Side-chain variants of a minibinder against the bacterial UPF0246 protein YaaA

This site on the bacterial UPF0246 protein YaaA poses a mixed chemical problem. It combines strand backbone, which needs hydrogen-bond partners when buried, with helices in which nonpolar side chains lie beside acidic ones. An 88-residue minibinder must accommodate both.

Target sequence: MIVLISPAKTLDYSPTNITTETQPEFKKEIGELVAIMKKKSSKAIQELMGVSENLAELNVARYHQFSDVFDGDNSKQALLAFKGDVYTHIDVASFSEEDFSFAQGHLRILSGLYGLLRPLDRIQPYRLEMGIKLKIKSQRSLWILGLKNHQCNK

Starting binder sequence: SNEERAMSHLAHLLLNVPGAQIGVFKDKNGELVVIISEGPVNVVKRRFEGNVAEIRRLKEQFRATSDPKERERIKRKMMAIFEKMANQ

In silico complex, binder last:
Amino acid sequence: MIVLISPAKTLDYSPTNITTETQPEFKKEIGELVAIMKKKSSKAIQELMGVSENLAELNVARYHQFSDVFDGDNSKQALLAFKGDVYTHIDVASFSEEDFSFAQGHLRILSGLYGLLRPLDRIQPYRLEMGIKLKIKSQRSLWILGLKNHQCNK
Amino acid sequence: SNEERAMSHLAHLLLNVPGAQIGVFKDKNGELVVIISEGPVNVVKRRFEGNVAEIRRLKEQFRATSDPKERERIKRKMMAIFEKMANQ
């Protein structure tokens, strides 16, 4: 059984003592999306995302600071970074190493930027809601929706 | 078992997050895939529609009672539905 969870809008990058990590699987596709988002003005992001001017400016900075290298300084494990009602009810503080290993095989997190995340995949700060129509609206929606027919190993 | 623990966590999330919605399908390998989202989910394969309707009824019953014994009974029923779907 595989469980897919929607992303949260809020991220928490406060420190964690959890050292086990993996890297996101779709780095090429992530880089292409980041390149598109980097070209957008604060106003374009505000209109695209339906967010305040201040949040749009924050996300402009996030995309400009985005690195191809995911490390402990710029990223956090996805299950620990997402904050929301679903994530709050996952009691990760009680997780043993065995629990994280099981979750890594059976839990996936959907993301508009990362596509499909494992719990221990490192993510950098971002906001890109699933289903957002980009100017190049072709395969990006298919990339997100293609998780039903997914070939994660592709 | 680890699979039973996963079903217990899944039932806990659905019962205790009022806005949590469920979708269900099987992937290319026959693996049961359960979607949990706080937004609308329109991914329920026809063969699972009865199971999902039962899960939604159990969620309503859970919210309508404060009796811990009844809440535990509802949770165990929901876990059994997940196990049934996984074995279909």

Every structure and outcome described here is computed, and none rests on a measurement. Each round edits the running best and is compared with it.

1. Binder Ile36 to Trp, in strand 2, is combined with Glu38 to Lys, in the following loop. Ile36 makes backbone hydrogen bonds with target Leu4 and Ser6, while Glu38 touches target Val86 and lies near the like charge of Asp85. Predicted affinity decreases sharply, and the starting design is retained. The variant cannot be placed reliably on the target. The bulky indole may disrupt strand pairing, although its effect cannot be separated from that of the charge reversal.

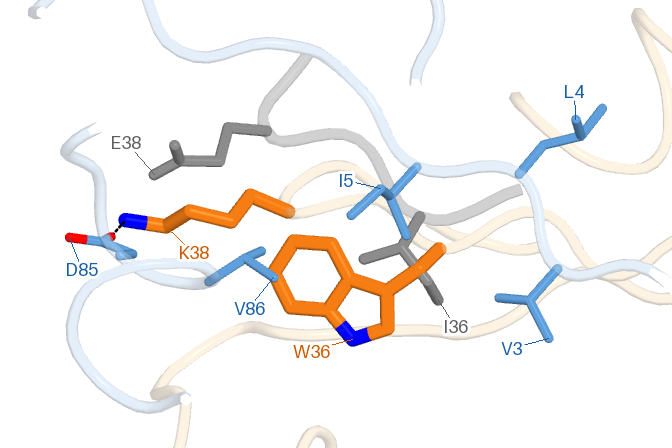
Binder Ile36 to Trp and Glu38 to Lys near target Leu4, Asp85 and Val86, with old side chains gray, new ones orange and target residues blue. The close-ups each come from a single predicted structure, whose polar contacts are dashed; the text follows the consensus of the predictions, so the two can differ.

2. Binder Leu32 to Phe alters a strand 2 residue that rests against target Met1 and pairs with the backbone of Ile2. The edit is predicted to be deleterious and is dropped. Phe32 keeps both interactions, but binder Val34 loses contact with Met1, suggesting that the larger ring disturbs the packing around this methionine.

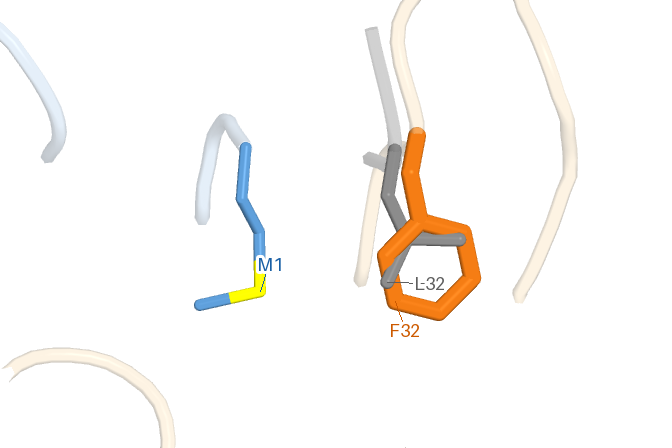
Binder Leu32 to Phe beside target Met1.

3. Binder Lys45 to Pro changes a loop residue with no persistent target contact. The variant outperforms the starting design in silico and becomes the running best. Pro45 also stays off the interface, but binder Arg5 now touches target Phe102, and binder Asn16 gains a backbone hydrogen bond to target His89. Proline restricts backbone rotation, so the benefit may arise indirectly from a stiffer loop.

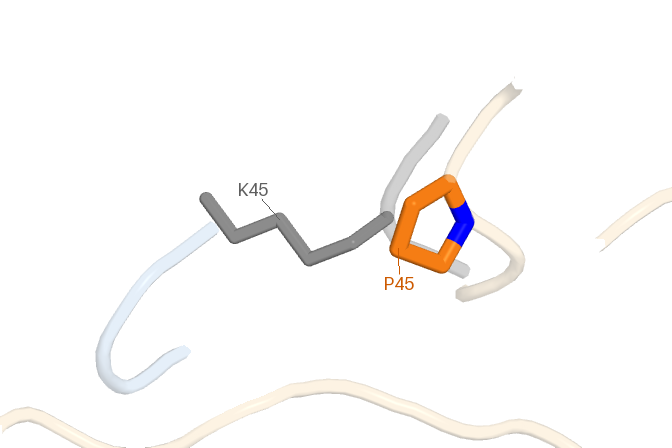
Binder Lys45 to Pro, with no target residue near enough to be drawn.

4. Binder Ile36 to Pro replaces a residue that pairs with target Leu4 and Ser6 and, in the running best, also contacts Ile5 and Val86. Predicted binding is greatly reduced, and Ile36 stays. No dependable model of the complex emerges. Proline lacks an amide hydrogen and fits poorly in a strand, so it probably breaks the pairing between the chains.

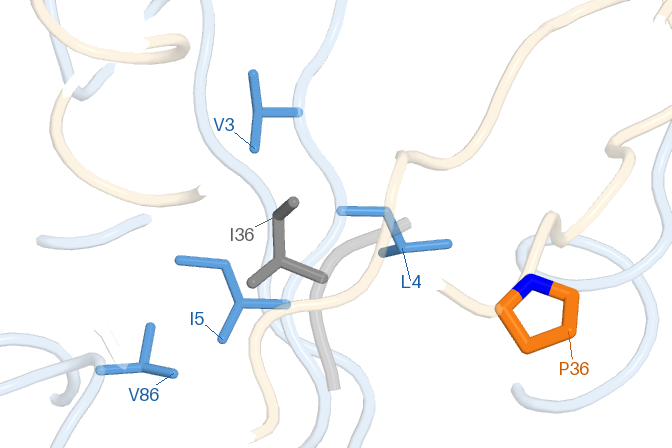
Binder Ile36 to Pro, overlaid on the earlier design's pose, with target Val3, Leu4, Ile5 and Val86.

5. Binder Val17 to Met lengthens a loop side chain that lies against target Asp85, Val86 and His89. The edit is predicted to be about neutral and is not carried forward. Met17 touches the same residues, while binder Ala6 gains contact with target His106 and binder Ile36 with target Val3. The position appears to tolerate a longer nonpolar group without profiting from it.

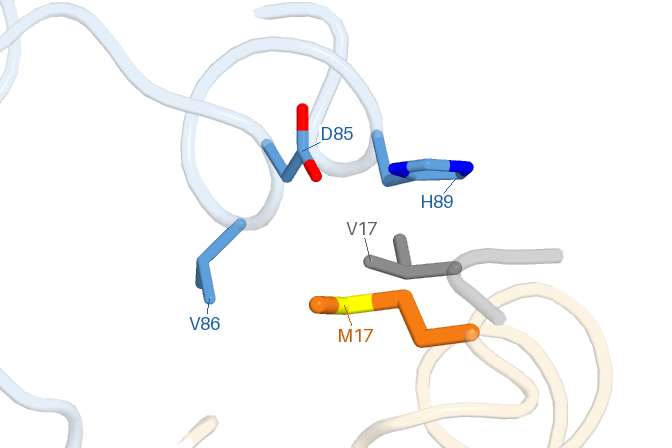
Binder Val17 to Met with target Asp85, Val86 and His89.

6. Binder Ala6 to Arg, in helix 1, accompanies Ile36 to Leu. Ala6 touches target Phe102, and the Ile36 side chain meets target Ile5 and Val86. The pair is inferior by the score and is set aside. Arg6 contacts target Glu98 and Phe102 and forms a salt bridge with Asp99, while Leu36 keeps its backbone pairing but loses Ile5. The binder shifts, gaining some contacts elsewhere, but its Asn2 and Arg5 leave target Phe102 and its Leu10 leaves target Met1. Fitting a long arginine here may displace the helix, although either edit could be responsible.

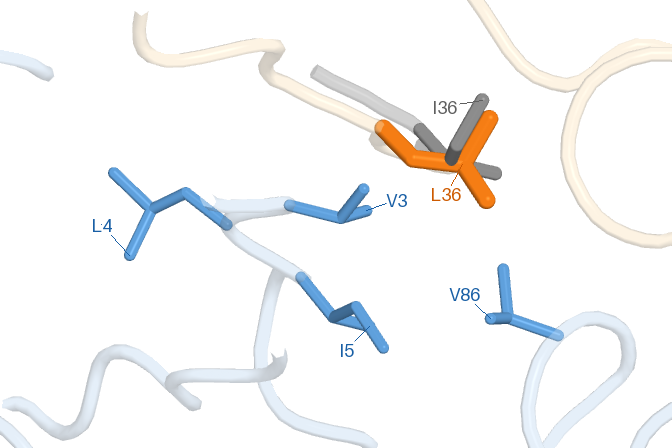
Binder Ile36 to Leu with target Val3, Leu4, Ile5 and Val86.

7. This round joins binder Val17 to Glu with Leu32 to Gly. Val17 contacts target Asp85, Val86 and His89, and Leu32 covers target Met1 while pairing with Ile2. Predicted affinity decreases steeply, so neither edit is kept. The binder's placement becomes uncertain. Plausibly, glutamate is repelled by Asp85, while glycine removes nonpolar packing and loosens the strand.

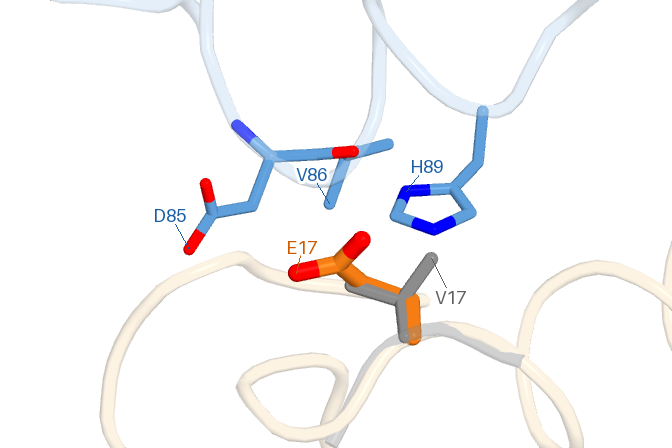
Binder Val17 to Glu near target Asp85, Val86 and His89.

8. Binder helix 1 receives Asn2 to Tyr and Arg5 to Lys. Both original residues touch target Phe102, and Arg5 forms a salt bridge with target Asp99. Predicted binding is essentially unchanged, and the running best stands. Tyr2 still meets Phe102, whereas Lys5 loses that contact but keeps the salt bridge. Conserving the positive charge may be why the pair is tolerated.

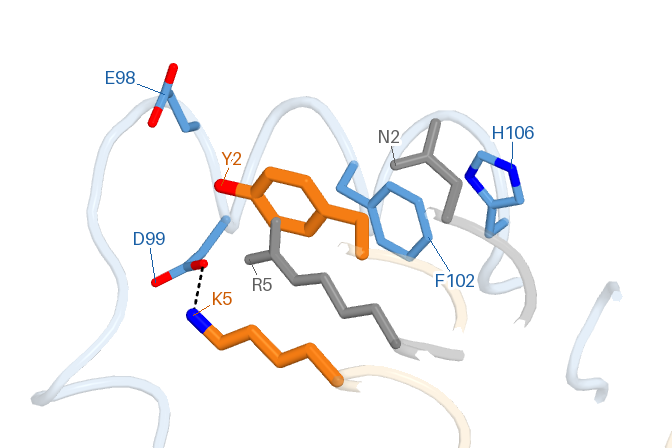
Binder Asn2 to Tyr and Arg5 to Lys with target Glu98, Asp99, Phe102 and His106.

9. Binder Arg5 to His is paired with Glu31 to Tyr, in strand 2. Arg5 engages target Asp99 and Phe102, while Glu31 lies against target Met1 and hydrogen-bonds to its backbone. Together the edits are predicted to be strongly deleterious, and both are discarded. His5 retains Phe102 but not the salt bridge, and Tyr31 makes no lasting contact. Losing polar anchors on both helix and strand is a likely cause, with the share of each unresolved.

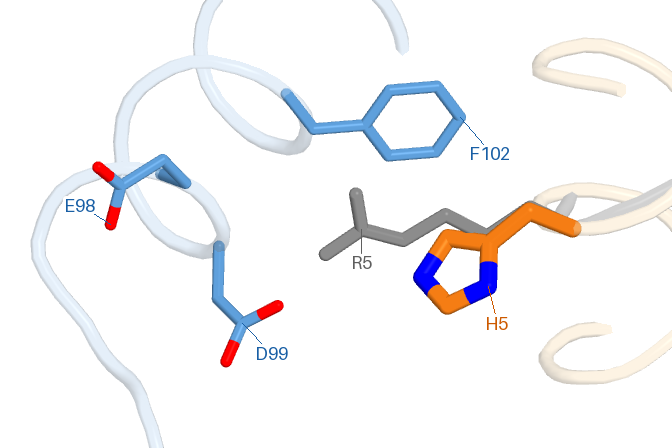
Binder Arg5 to His with target Glu98, Asp99 and Phe102.

10. Binder Ala20 to Phe is made alongside Val34 to Gln. Ala20 sits in a loop without a consistent target partner, whereas Val34, in strand 2, touches target Met1 and pairs with the backbone of Ile2 and Leu4. The variant underperforms by a wide margin in silico and is rejected. It adopts no well-defined position on the target. A polar amide may suit the surroundings of Met1 poorly, or the added ring may perturb the binder's own fold.

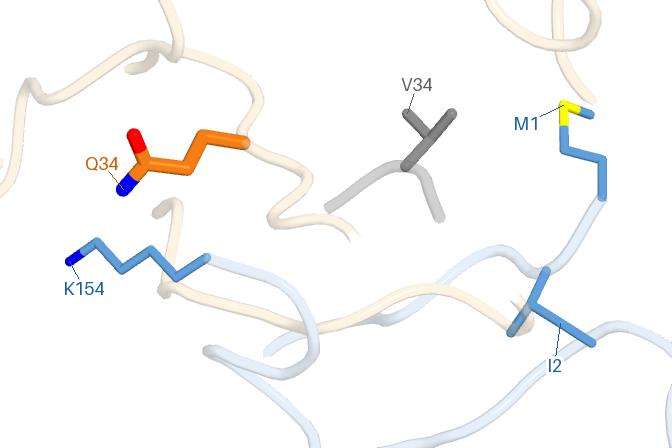
Binder Val34 to Gln, overlaid on the earlier design's pose, with target Met1, Ile2 and Lys154.

11. Binder Val33 to Leu and Val34 to Ile enlarge neighbouring strand 2 side chains, which contact target Leu4 and Met1, respectively. Predicted binding is reduced, and both valines remain. Leu33 touches target Ile2 instead of Leu4, Ile34 preserves the valine's interactions, and binder Leu13 loses target His89. The extra bulk may alter how the strand sits against the target.

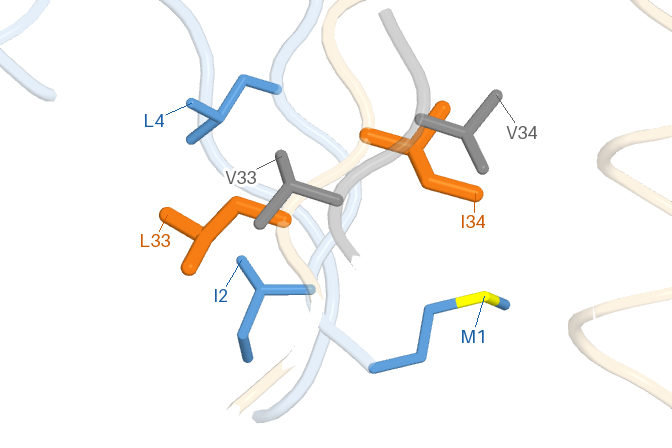
Binder Val33 to Leu and Val34 to Ile with target Met1, Ile2 and Leu4.

12. Binder Asp27 to Ser, in strand 1, is combined with Val34 to Ile. Asp27 only grazes target Asn153, while Val34 contacts target Met1 and pairs with Ile2 and Leu4. Predicted affinity decreases, and the edits are dropped. Ser27 brushes target Lys154, and Ile34 again keeps the existing interactions, so the contacts do not explain the result. Ile34 is common to this round and the previous one, which makes it a suspect without isolating it.

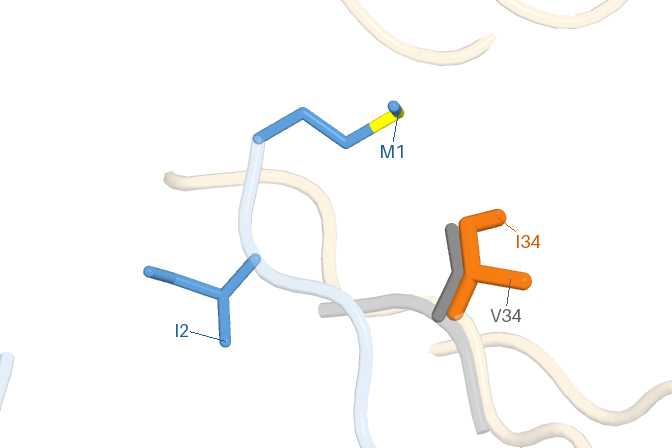
Binder Val34 to Ile beside target Met1 and Ile2.

13. Binder Asn16 to Lys, in helix 1, accompanies Glu38 to Asp. Asn16 has a backbone hydrogen bond to target His89, and Glu38 touches target Val86 close to Asp85. The variant is superior by the score and becomes the running best. Lys16 makes only marginal contact with His89, as does Asp38 with target Ser6. Elsewhere, binder Arg5 gains a salt bridge with target Glu98, and binder Ile36 reaches target Val3. The shorter acid may ease repulsion from Asp85, and the lysine may complement an acidic surface, but neither is tested alone.

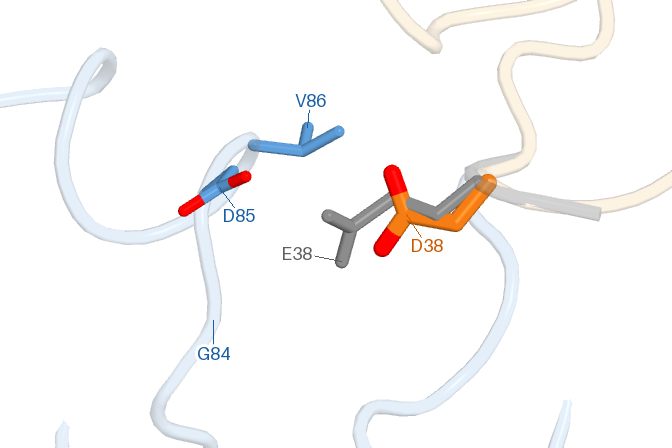
Binder Glu38 to Asp with target Gly84, Asp85 and Val86.

14. Binder Phe25 to Tyr adds a hydroxyl to a strand 1 ring that has no sustained target contact. Predicted binding is about unchanged, and the edit is not adopted in this round. Tyr25 only skims target Leu4 and Gln151, probably too lightly to matter.

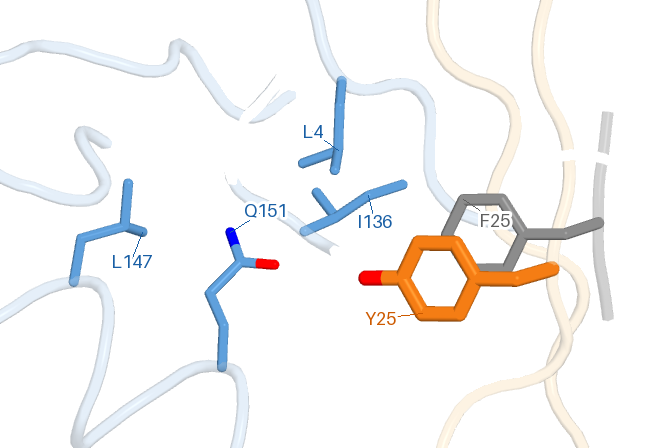
Binder Phe25 to Tyr with target Leu4, Ile136, Leu147 and Gln151.

15. Binder Leu10 to Ala, in helix 1, is combined with Phe25 to Tyr. Leu10 rests on target Met1 and Val3, while Phe25 lacks a regular partner. Predicted affinity increases, and both edits are kept. Ala10 scarcely reaches Met1 and Val3, but Tyr25 now lies against target His150 and Gln151. Binder Asn2 gains target His106, and binder Lys16 settles against target His89. Binder Ala6 trades target Phe102 for Met1, and binder Ile36 loses target Val86. Because Tyr25 alone is neutral, the smaller residue at position 10 may let the binder reseat and bring the tyrosine into contact. Whether Ala10 would help alone is unknown.

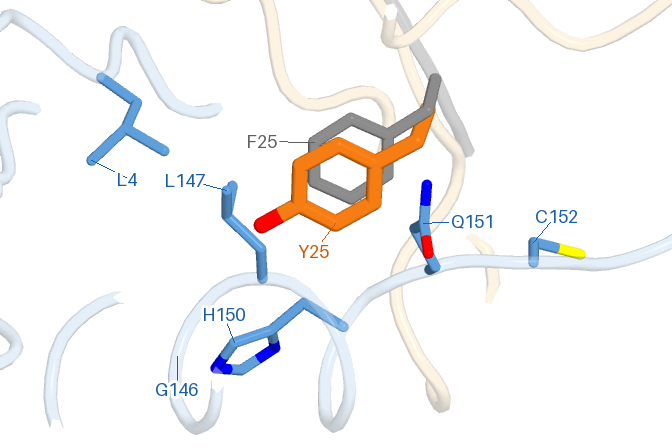
Binder Phe25 to Tyr with target Leu4, Leu147, His150, Gln151 and Cys152.

The best design overall is that of round 15, carrying Leu10 to Ala, Asn16 to Lys, Phe25 to Tyr, Glu38 to Asp and Lys45 to Pro. Its predicted binding is greatly improved over the start, and its interface is modelled with confidence.

Final binder sequence: SNEERAMSHAAHLLLKVPGAQIGVYKDKNGELVVIISDGPVNVVPRRFEGNVAEIRRLKEQFRATSDPKERERIKRKMMAIFEKMANQ

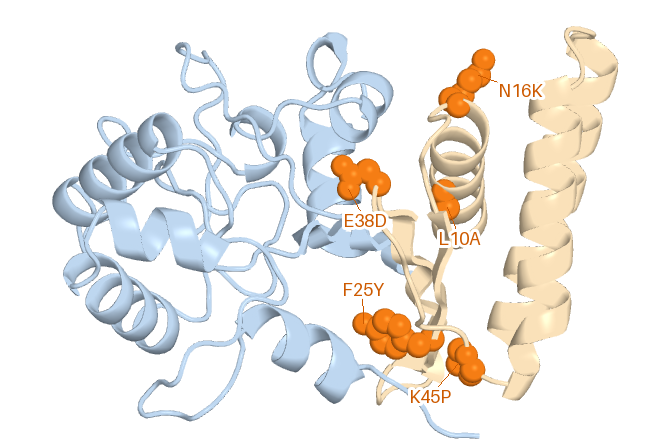
The final complex, with the target pale blue, the binder pale orange and the side chains that differ from the start as orange spheres.

The predictions favor an interface built on strand pairing, with binder Leu32, Val34 and Ile36 hydrogen-bonded to the backbone of target Ile2, Leu4 and Ser6. The original aliphatic side chains are preferred along this strand, and binder Glu31 adds a hydrogen bond to target Met1. Binder Ala6, Met7, Leu32, Val34 and Phe82 give that methionine a nonpolar surround.

On the helical side, the favored binder places nonpolar Leu13 and Val17 against target Val86 and His89, and a positive residue at position 5 beside target Glu98 and Asp99. A small residue at binder position 10 is favored together with Tyr25, in an arrangement where binder Lys26 and Asp27 also pair with the backbone of target Cys152 and His150. Binder Lys16 with Asp38 is likewise favored as a pair, as is Pro45 on its own, away from the interface.

The predictions disfavor proline at binder position 36 and an aromatic ring at 32. On the less direct evidence of paired edits, they also argue against glycine, polar substitutions or extra bulk in the pairing strand, a long side chain at 6, an acid at 17, and loss of the polar anchors at 5 and 31.